Side chain changes in a helical minibinder for a Sphingomonas adhesin domain

The starting design was a minibinder of 74 residues in three helices, which laid its first and third helices across a face made mostly of β-strands. Its target was a putative auto-transporter adhesin head GIN domain-containing protein from Sphingomonas. All structures and outcomes here were predicted by computer, and none was checked by experiment.

Target sequence: MRTGALALPLLLAPLPALAAERVFSVGSFERVRVDGPFEVRIEAGASPGATASGERQLIERIAVAVNGGTLSVRLGTGGWGETFRADNAAPPVIVLRTPRLNSLAVSAGANVTVNRMAGQRVELSLAGSGRVEAARVDADQLAASLVGAGTITAGGQANRTRLITDGPGTIDASGLLTKDLTVLLTGPGETRARARYTASVTNTGLGKVTVAGDATCTVRSAGGGPVSCGKPAAK

Starting binder sequence: SQEEENNRLFERAYGRLMKRIGDGLKSGLLSDEAAMRIMEKLQVALSTLDREEQIHEIQRLQWEVMEEVEEGAQ

Here is the predicted structure of the unmutated complex.
Amino acid sequence: MRTGALALPLLLAPLPALAAERVFSVGSFERVRVDGPFEVRIEAGASPGATASGERQLIERIAVAVNGGTLSVRLGTGGWGETFRADNAAPPVIVLRTPRLNSLAVSAGANVTVNRMAGQRVELSLAGSGRVEAARVDADQLAASLVGAGTITAGGQANRTRLITDGPGTIDASGLLTKDLTVLLTGPGETRARARYTASVTNTGLGKVTVAGDATCTVRSAGGGPVSCGKPAAK
Amino acid sequence: SQEEENNRLFERAYGRLMKRIGDGLKSGLLSDEAAMRIMEKLQVALSTLDREEQIHEIQRLQWEVMEEVEEGAQ
Repeated sequence: MRTGALALPLLLAPLPALAAERVFSVGSFERVRVDGPFEVRIEAGASPGATASGERQLIERIAVAVNGGTLSVRLGTGGWGETFRADNAAPPVIVLRTPRLNSLAVSAGANVTVNRMAGQRVELSLAGSGRVEAARVDADQLAASLVGAGTITAGGQANRTRLITDGPGTIDASGLLTKDLTVLLTGPGETRARARYTASVTNTGLGKVTVAGDATCTVRSAGGGPVSCGKPAAK
Repeated sequence: SQEEENNRLFERAYGRLMKRIGDGLKSGLLSDEAAMRIMEKLQVALSTLDREEQIHEIQRLQWEVMEEVEEGAQ
């Protein structure tokens, strides 16, 4: 009679992928540059800070540095993008904190949100397919430009706003209350805005420009794309 | 690839900047001095910055052209 106690092999269930966290030591900054396929949340109105969370292998490759008042976020090991495109891995999430932000430049497919941007001049620049959401701008001048297929959304207020959309992407500033507006649209994309006093619209392609509000509009639509500007054009 | 996309975005932005400078000069609203200053900034960017920064600098230079043209119209 054999009484073999077979030790049941301990089946180690695959551990769920755990989110790791990195804290970056950063100095003061009022400008941000993001180059990479990250999810970035910028929290204005707080002391300077930067953290990343996500899969350890991904967040260990993130480089964050401050130079000349500009914080940059990019891949630190020389590679672009492809290493973050695994179908079953969420992009790293980066939280940046600063007392005040007046400049944001985004490329390489990032998704960036910021609660507030403020200054005499506020600048937004998006290159490529990413997304920028600026919930509240408070500026004398706002300049926003998009080259590529991405999306910029901006709300808040400004005295003068300049919007450049080039390509198939969208600038949606319909939630931005601006006194004076300049819009340039080239290509098949879209620009939405609102203006109180004046709007100058140049549309050189087949894309669509919509300017809400009662502004006095000057429109050049050489490419034939539709332009709706000002309340009065009752036709 | 990302590099190929960056090159396409650069070429598009560069071409747009050149056209705005040319139109400003033809209209007389952009001075030769302002155009030369903007072109020098562009040359510095092309020699010192990576492709992503070059694209953003070109977009900022387009705003500078617009500002100069607006001031010339006053």

From the binder's third helix, His56 lay against target Ala105, Val106 and Ser125, Trp63 covered the area around target Ala143, and Glu67 and Glu70 paired with target arginines. From the first helix, Leu9 rested on target Ala127 and Val147, while Arg12 and Arg16 formed salt bridges with target Asp166. Each round mutated the best design so far, called the reference, and was judged against it.

Round 1 examined Gln59Thr, and the result was a predicted loss of binding relative to the reference. Both side chains touched target Ser145 from the third helix, so the contacts did not explain the difference.

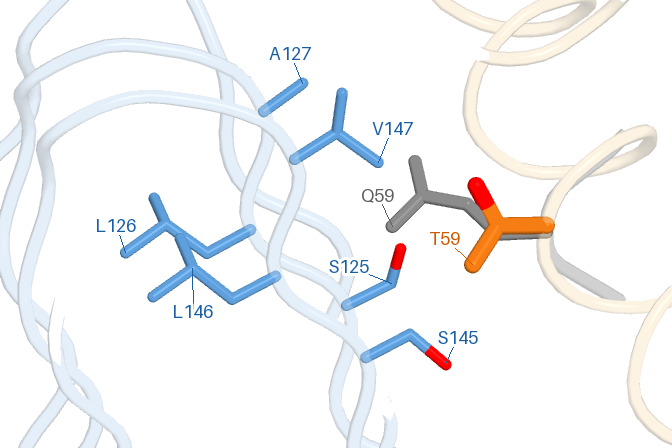
Gln59Thr near target Leu126, Ser145 and Val147, with the old side chain gray, the new one orange and target residues blue. Throughout, dashed lines are the polar contacts of just the one model drawn; the text goes by what most predictions agree on, which may be fewer bonds.

In round 2, the Arg12Gln and His56Gln variant lost heavily on predicted affinity. Arg12 had paired with target Asp166, and His56 had hydrogen bonded to target Ser125 and the Val106 backbone. The variant could not be placed reliably on the target. Glutamine has neither arginine's charge nor histidine's ring, and either absence may have mattered.

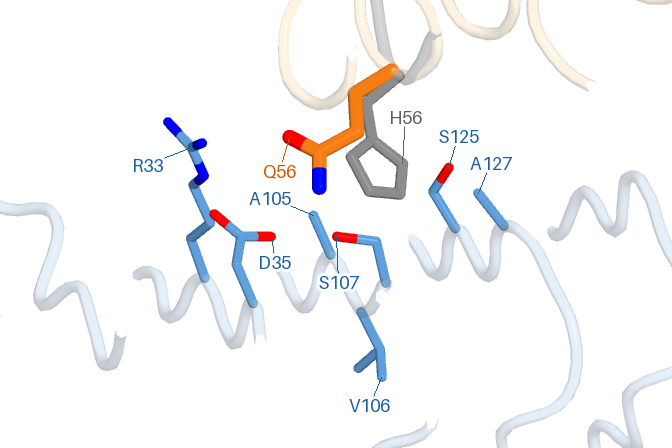
His56Gln, overlaid on the earlier pose, near target Asp35, Val106 and Ser125.

Carrying Gln2Trp and His56Tyr in round 3, the binder was severely impaired in modelled binding. Gln2 had touched target Ala108 from the start of the first helix, but again no dependable binding position emerged. Tyrosine may have fitted the histidine's site poorly, although the tryptophan could also have been responsible.

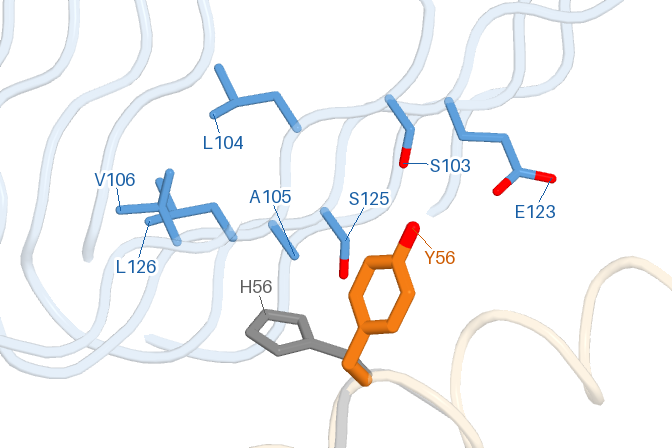
His56Tyr, overlaid on the earlier pose, near target Ala105, Val106 and Ser125.

Predicted affinity after Gln2Leu and Gln62Val, in round 4, was reduced. Leu2 still touched target Ala108, and Val62 settled against target Ile164, which the glutamine had only grazed. New hydrogen bonds appeared elsewhere, but binder Trp63 lost contact with target Ala144 and Ile164. Disturbing the tryptophan may have cost more than the additions returned.

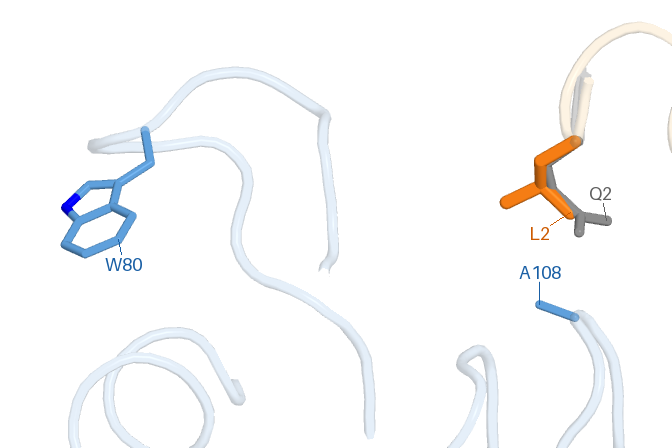
Gln2Leu with target Trp80 and Ala108.

Round 5 concerned Glu52Val, and predicted binding improved. This position, early in the third helix, lay against target Asp35 before and after. Valine probably helped by keeping the contact while removing a negative charge beside another. Binder Leu9 also reached target Gly128, and binder Glu70 gained a salt bridge with target Arg160. This variant became the reference.

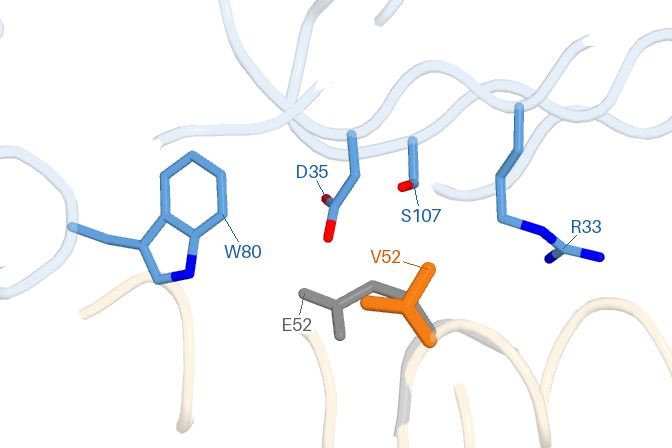
Glu52Val with target Arg33, Asp35, Trp80 and Ser107.

With Trp63Leu and Met66Tyr in round 6, the binder was predicted to bind far less tightly. Trp63 had spanned neighbouring strands and hydrogen bonded to the backbone of target Ala144. Leucine, smaller and unable to make that bond, touched only target Ala143, Arg162 and Ile164. Tyr66 kept methionine's contacts with target Thr182 and Leu184 but lost Arg162 and Ile164. The two effects could not be separated.

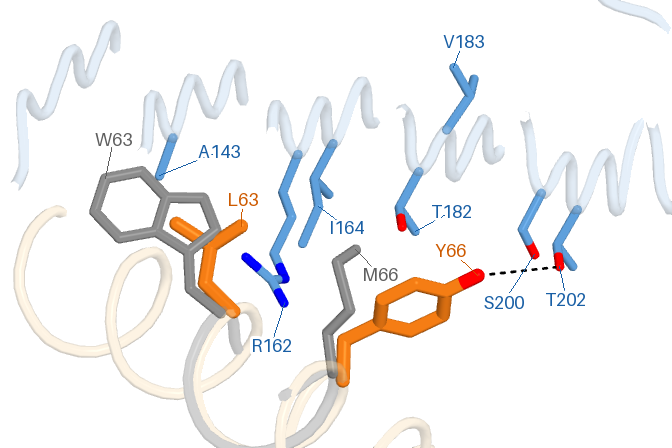
Trp63Leu and Met66Tyr with target Ala143, Arg162, Ile164 and Thr182.

Round 7 examined Gln2Asn with Ala73Gln, and the result was a loss in computed binding. Gln2 had rested on target Trp80 and Ala108, whereas the shorter asparagine only brushed Trp80. Position 73, at the end of the third helix, made no lasting contact in either form. Lost packing at position 2 was thus a plausible, though unisolated, cause.

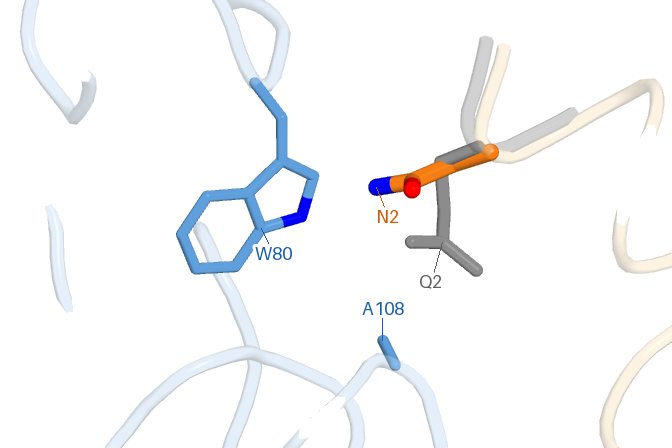
Gln2Asn with target Trp80 and Ala108.

In round 8, the Val52Asn and Glu70Val variant lost by a wide margin on predicted affinity. Asn52 touched target Ser107 instead of Asp35, and binder Asp50 came close to that like-charged aspartate. Val70 gave up glutamate's salt bridges with target Arg160 and Arg162 and its hydrogen bond to Thr182. Charge matching seemed to suffer at both ends of the helix.

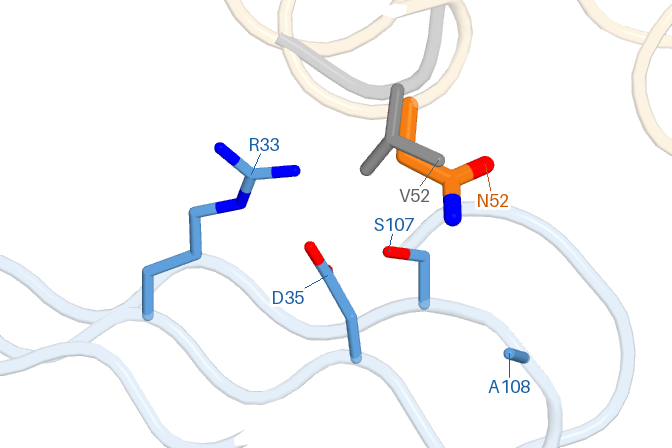
Val52Asn with target Arg33, Asp35, Ser107 and Ala108.

Carrying Arg16Leu and Asp32Glu in round 9, the binder was greatly improved in predicted binding. In the reference, Arg16 had touched target Asp166 and Thr186 without its original salt bridge. Leucine kept both contacts and added target Leu184, although binder Met66 lost touch with that residue. A compact hydrophobic side chain probably suited this patch better than an unpaired charge. Position 32, in the second helix, had no stable contact, but neither mutation was tested alone. Both passed into the new reference.

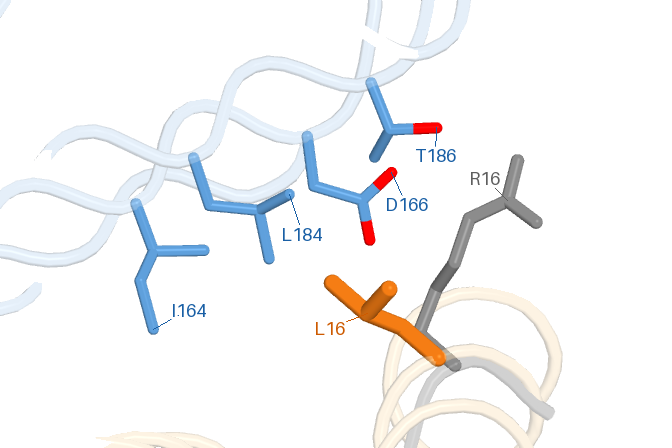
Arg16Leu with target Ile164, Asp166, Leu184 and Thr186.

Expected affinity after Asp23Glu, in round 10, was about the same. Neither acid made a lasting contact from this first-helix position, so the added length presumably mattered little. The mutation was not kept.

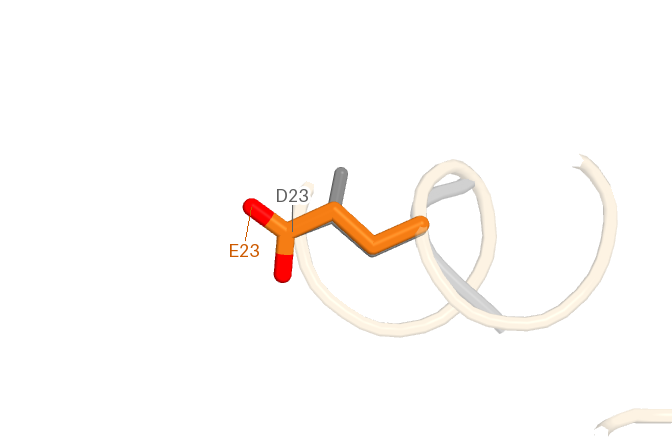
Asp23Glu, with no target residue near enough to draw.

Round 11 concerned Glu53Asp, and modelled binding held about level. This third-helix residue traded a salt bridge with target Arg74 for one with target Arg33, apparently an even exchange. The reference kept its glutamate.

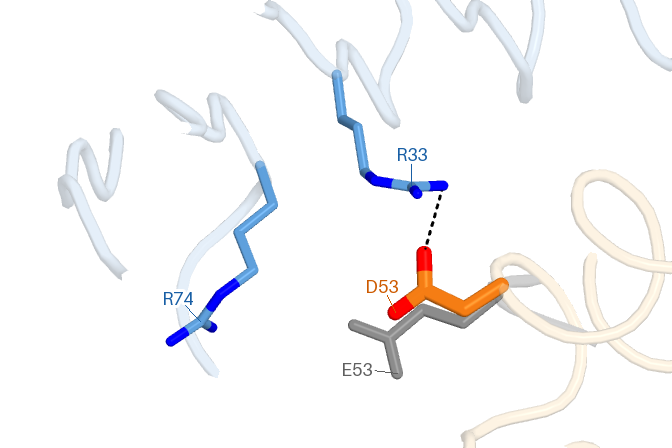
Glu53Asp with target Arg33 and Arg74.

With Leu9Ser and Gln59Phe in round 12, the binder was expected to bind much more weakly. Leu9 had covered target Ala127, Gly128 and Val147, and Gln59 had hydrogen bonded to the backbone of target Leu126. The variant's placement was too uncertain to assign contacts. Serine offers little hydrophobic surface and phenylalanine cannot replace that bond, so both were suspects.

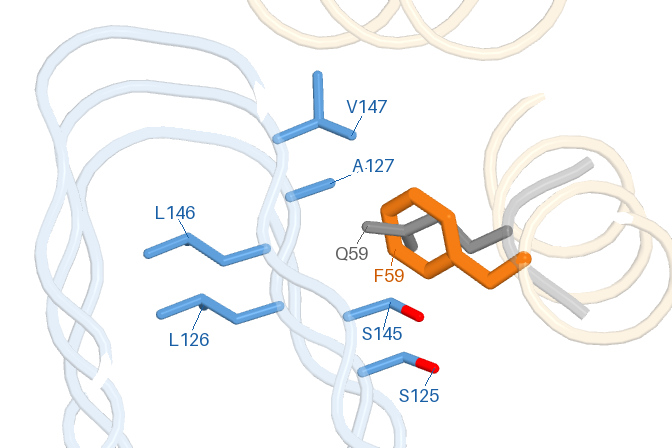
Gln59Phe with target Leu126, Ser145 and Val147.

Round 13 examined Glu53Tyr with Trp63Tyr, and the result was a large predicted loss of binding. The binder sat differently, and neither tyrosine engaged the target steadily. The salt bridge to target Arg74 was gone, as were the tryptophan's broad packing and backbone hydrogen bond. Together with round 6, this suggested a preference for tryptophan, though it was never replaced alone.

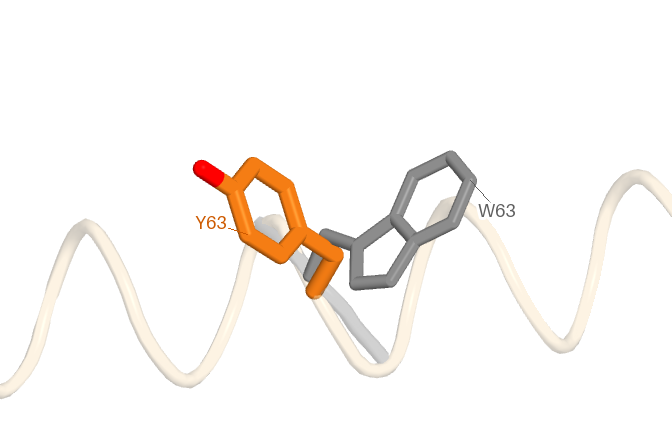
Trp63Tyr, with the earlier binder overlaid on the variant's pose and no target residue near enough to draw.

In round 14, the Ala13Tyr variant fell far behind the reference on predicted affinity. Alanine had just grazed target Val147 and Asp166 from the first helix, and with tyrosine no trustworthy arrangement was found. The light contact probably marked a tight space with no room for a ring.

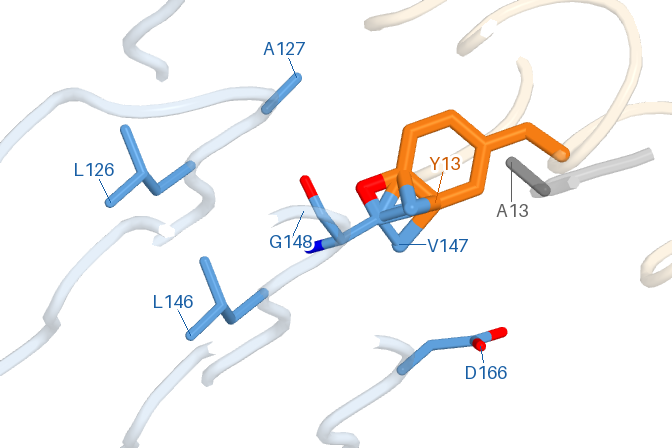
Ala13Tyr with target Val147, Gly148 and Asp166.

Carrying Glu5Arg and Glu53Gln in round 15, the binder was strongly impaired in computed binding. Glu5 had skimmed target Gly128, and Glu53 had paired with target Arg74. The binder shifted, leaving both new residues without stable contacts. Both mutations made it more positive, which may have suited this arginine-rich face poorly.

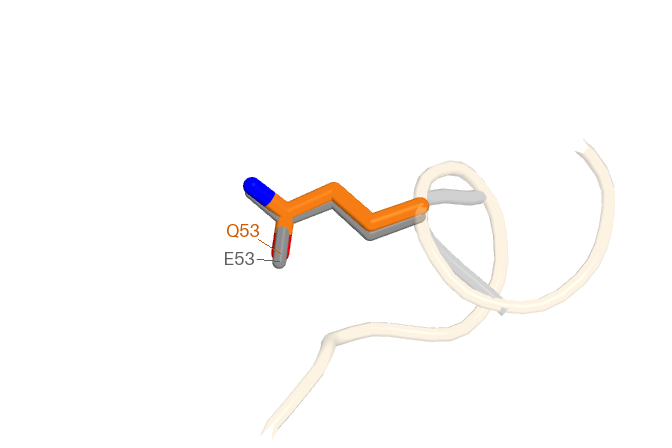
Glu53Gln, with the earlier binder overlaid on the variant's pose and no target residue near enough to draw.

Predicted affinity after Glu53Asp and Gln59Asp, in round 16, was sharply reduced. The binder took another position, where neither aspartate held a contact. Since Glu53Asp alone had been tolerated, the loss pointed to Gln59Asp or to the combination. Aspartate is shorter than glutamine, charged and without its amide, so it probably could not reproduce the contacts with target Leu126 and Ser145.

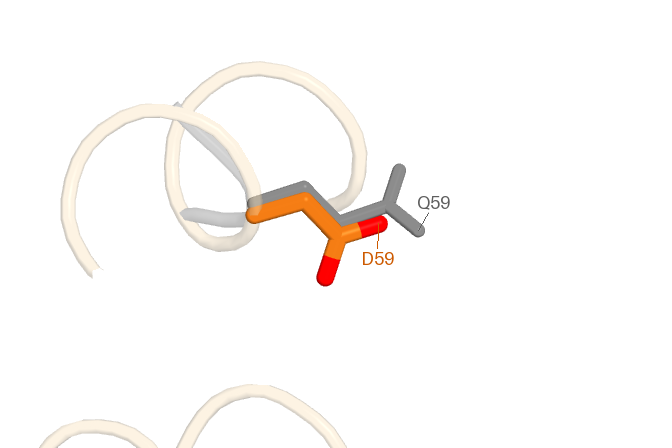
Gln59Asp, with the earlier binder overlaid on the variant's pose and no target residue near enough to draw.

The best design overall was that of round 9, carrying Arg16Leu, Asp32Glu and Glu52Val. It ranked far above the start in predicted binding, and its interface was modelled with confidence.

Final binder sequence: SQEEENNRLFERAYGLLMKRIGDGLKSGLLSEEAAMRIMEKLQVALSTLDRVEQIHEIQRLQWEVMEEVEEGAQ

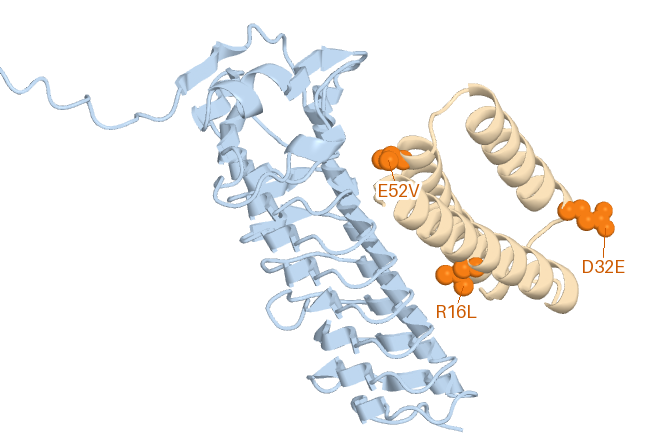
The final complex, with the target pale blue, the binder pale orange and the side chains that differ from the start as orange spheres.

For this target, the predictions favored a closely fitted center on the binder's third helix: His56 hydrogen bonding to target Asp35 and Ser125, Gln59 reaching the target backbone at Leu126, and Trp63 lying across the strands with Met66 beside it. Of these, only Gln59 was tested by a single mutation. Around that center they favored hydrophobic side chains, with Leu9 on target Val147, Leu16 on target Leu184 and Val52 beside target Asp35, along with a small residue at binder position 13.

At the edges, the predictions favored charges that had partners: binder Arg12 for target Asp166, either acid at binder position 53 for target Arg33 or Arg74, and binder Glu67 and Glu70 for target Arg121, Arg160 and Arg162. They argued against an acid at position 52, a bulky ring at position 13, a shorter side chain at position 59, and combinations that replaced His56 or Trp63 or removed the acids facing the target's arginines.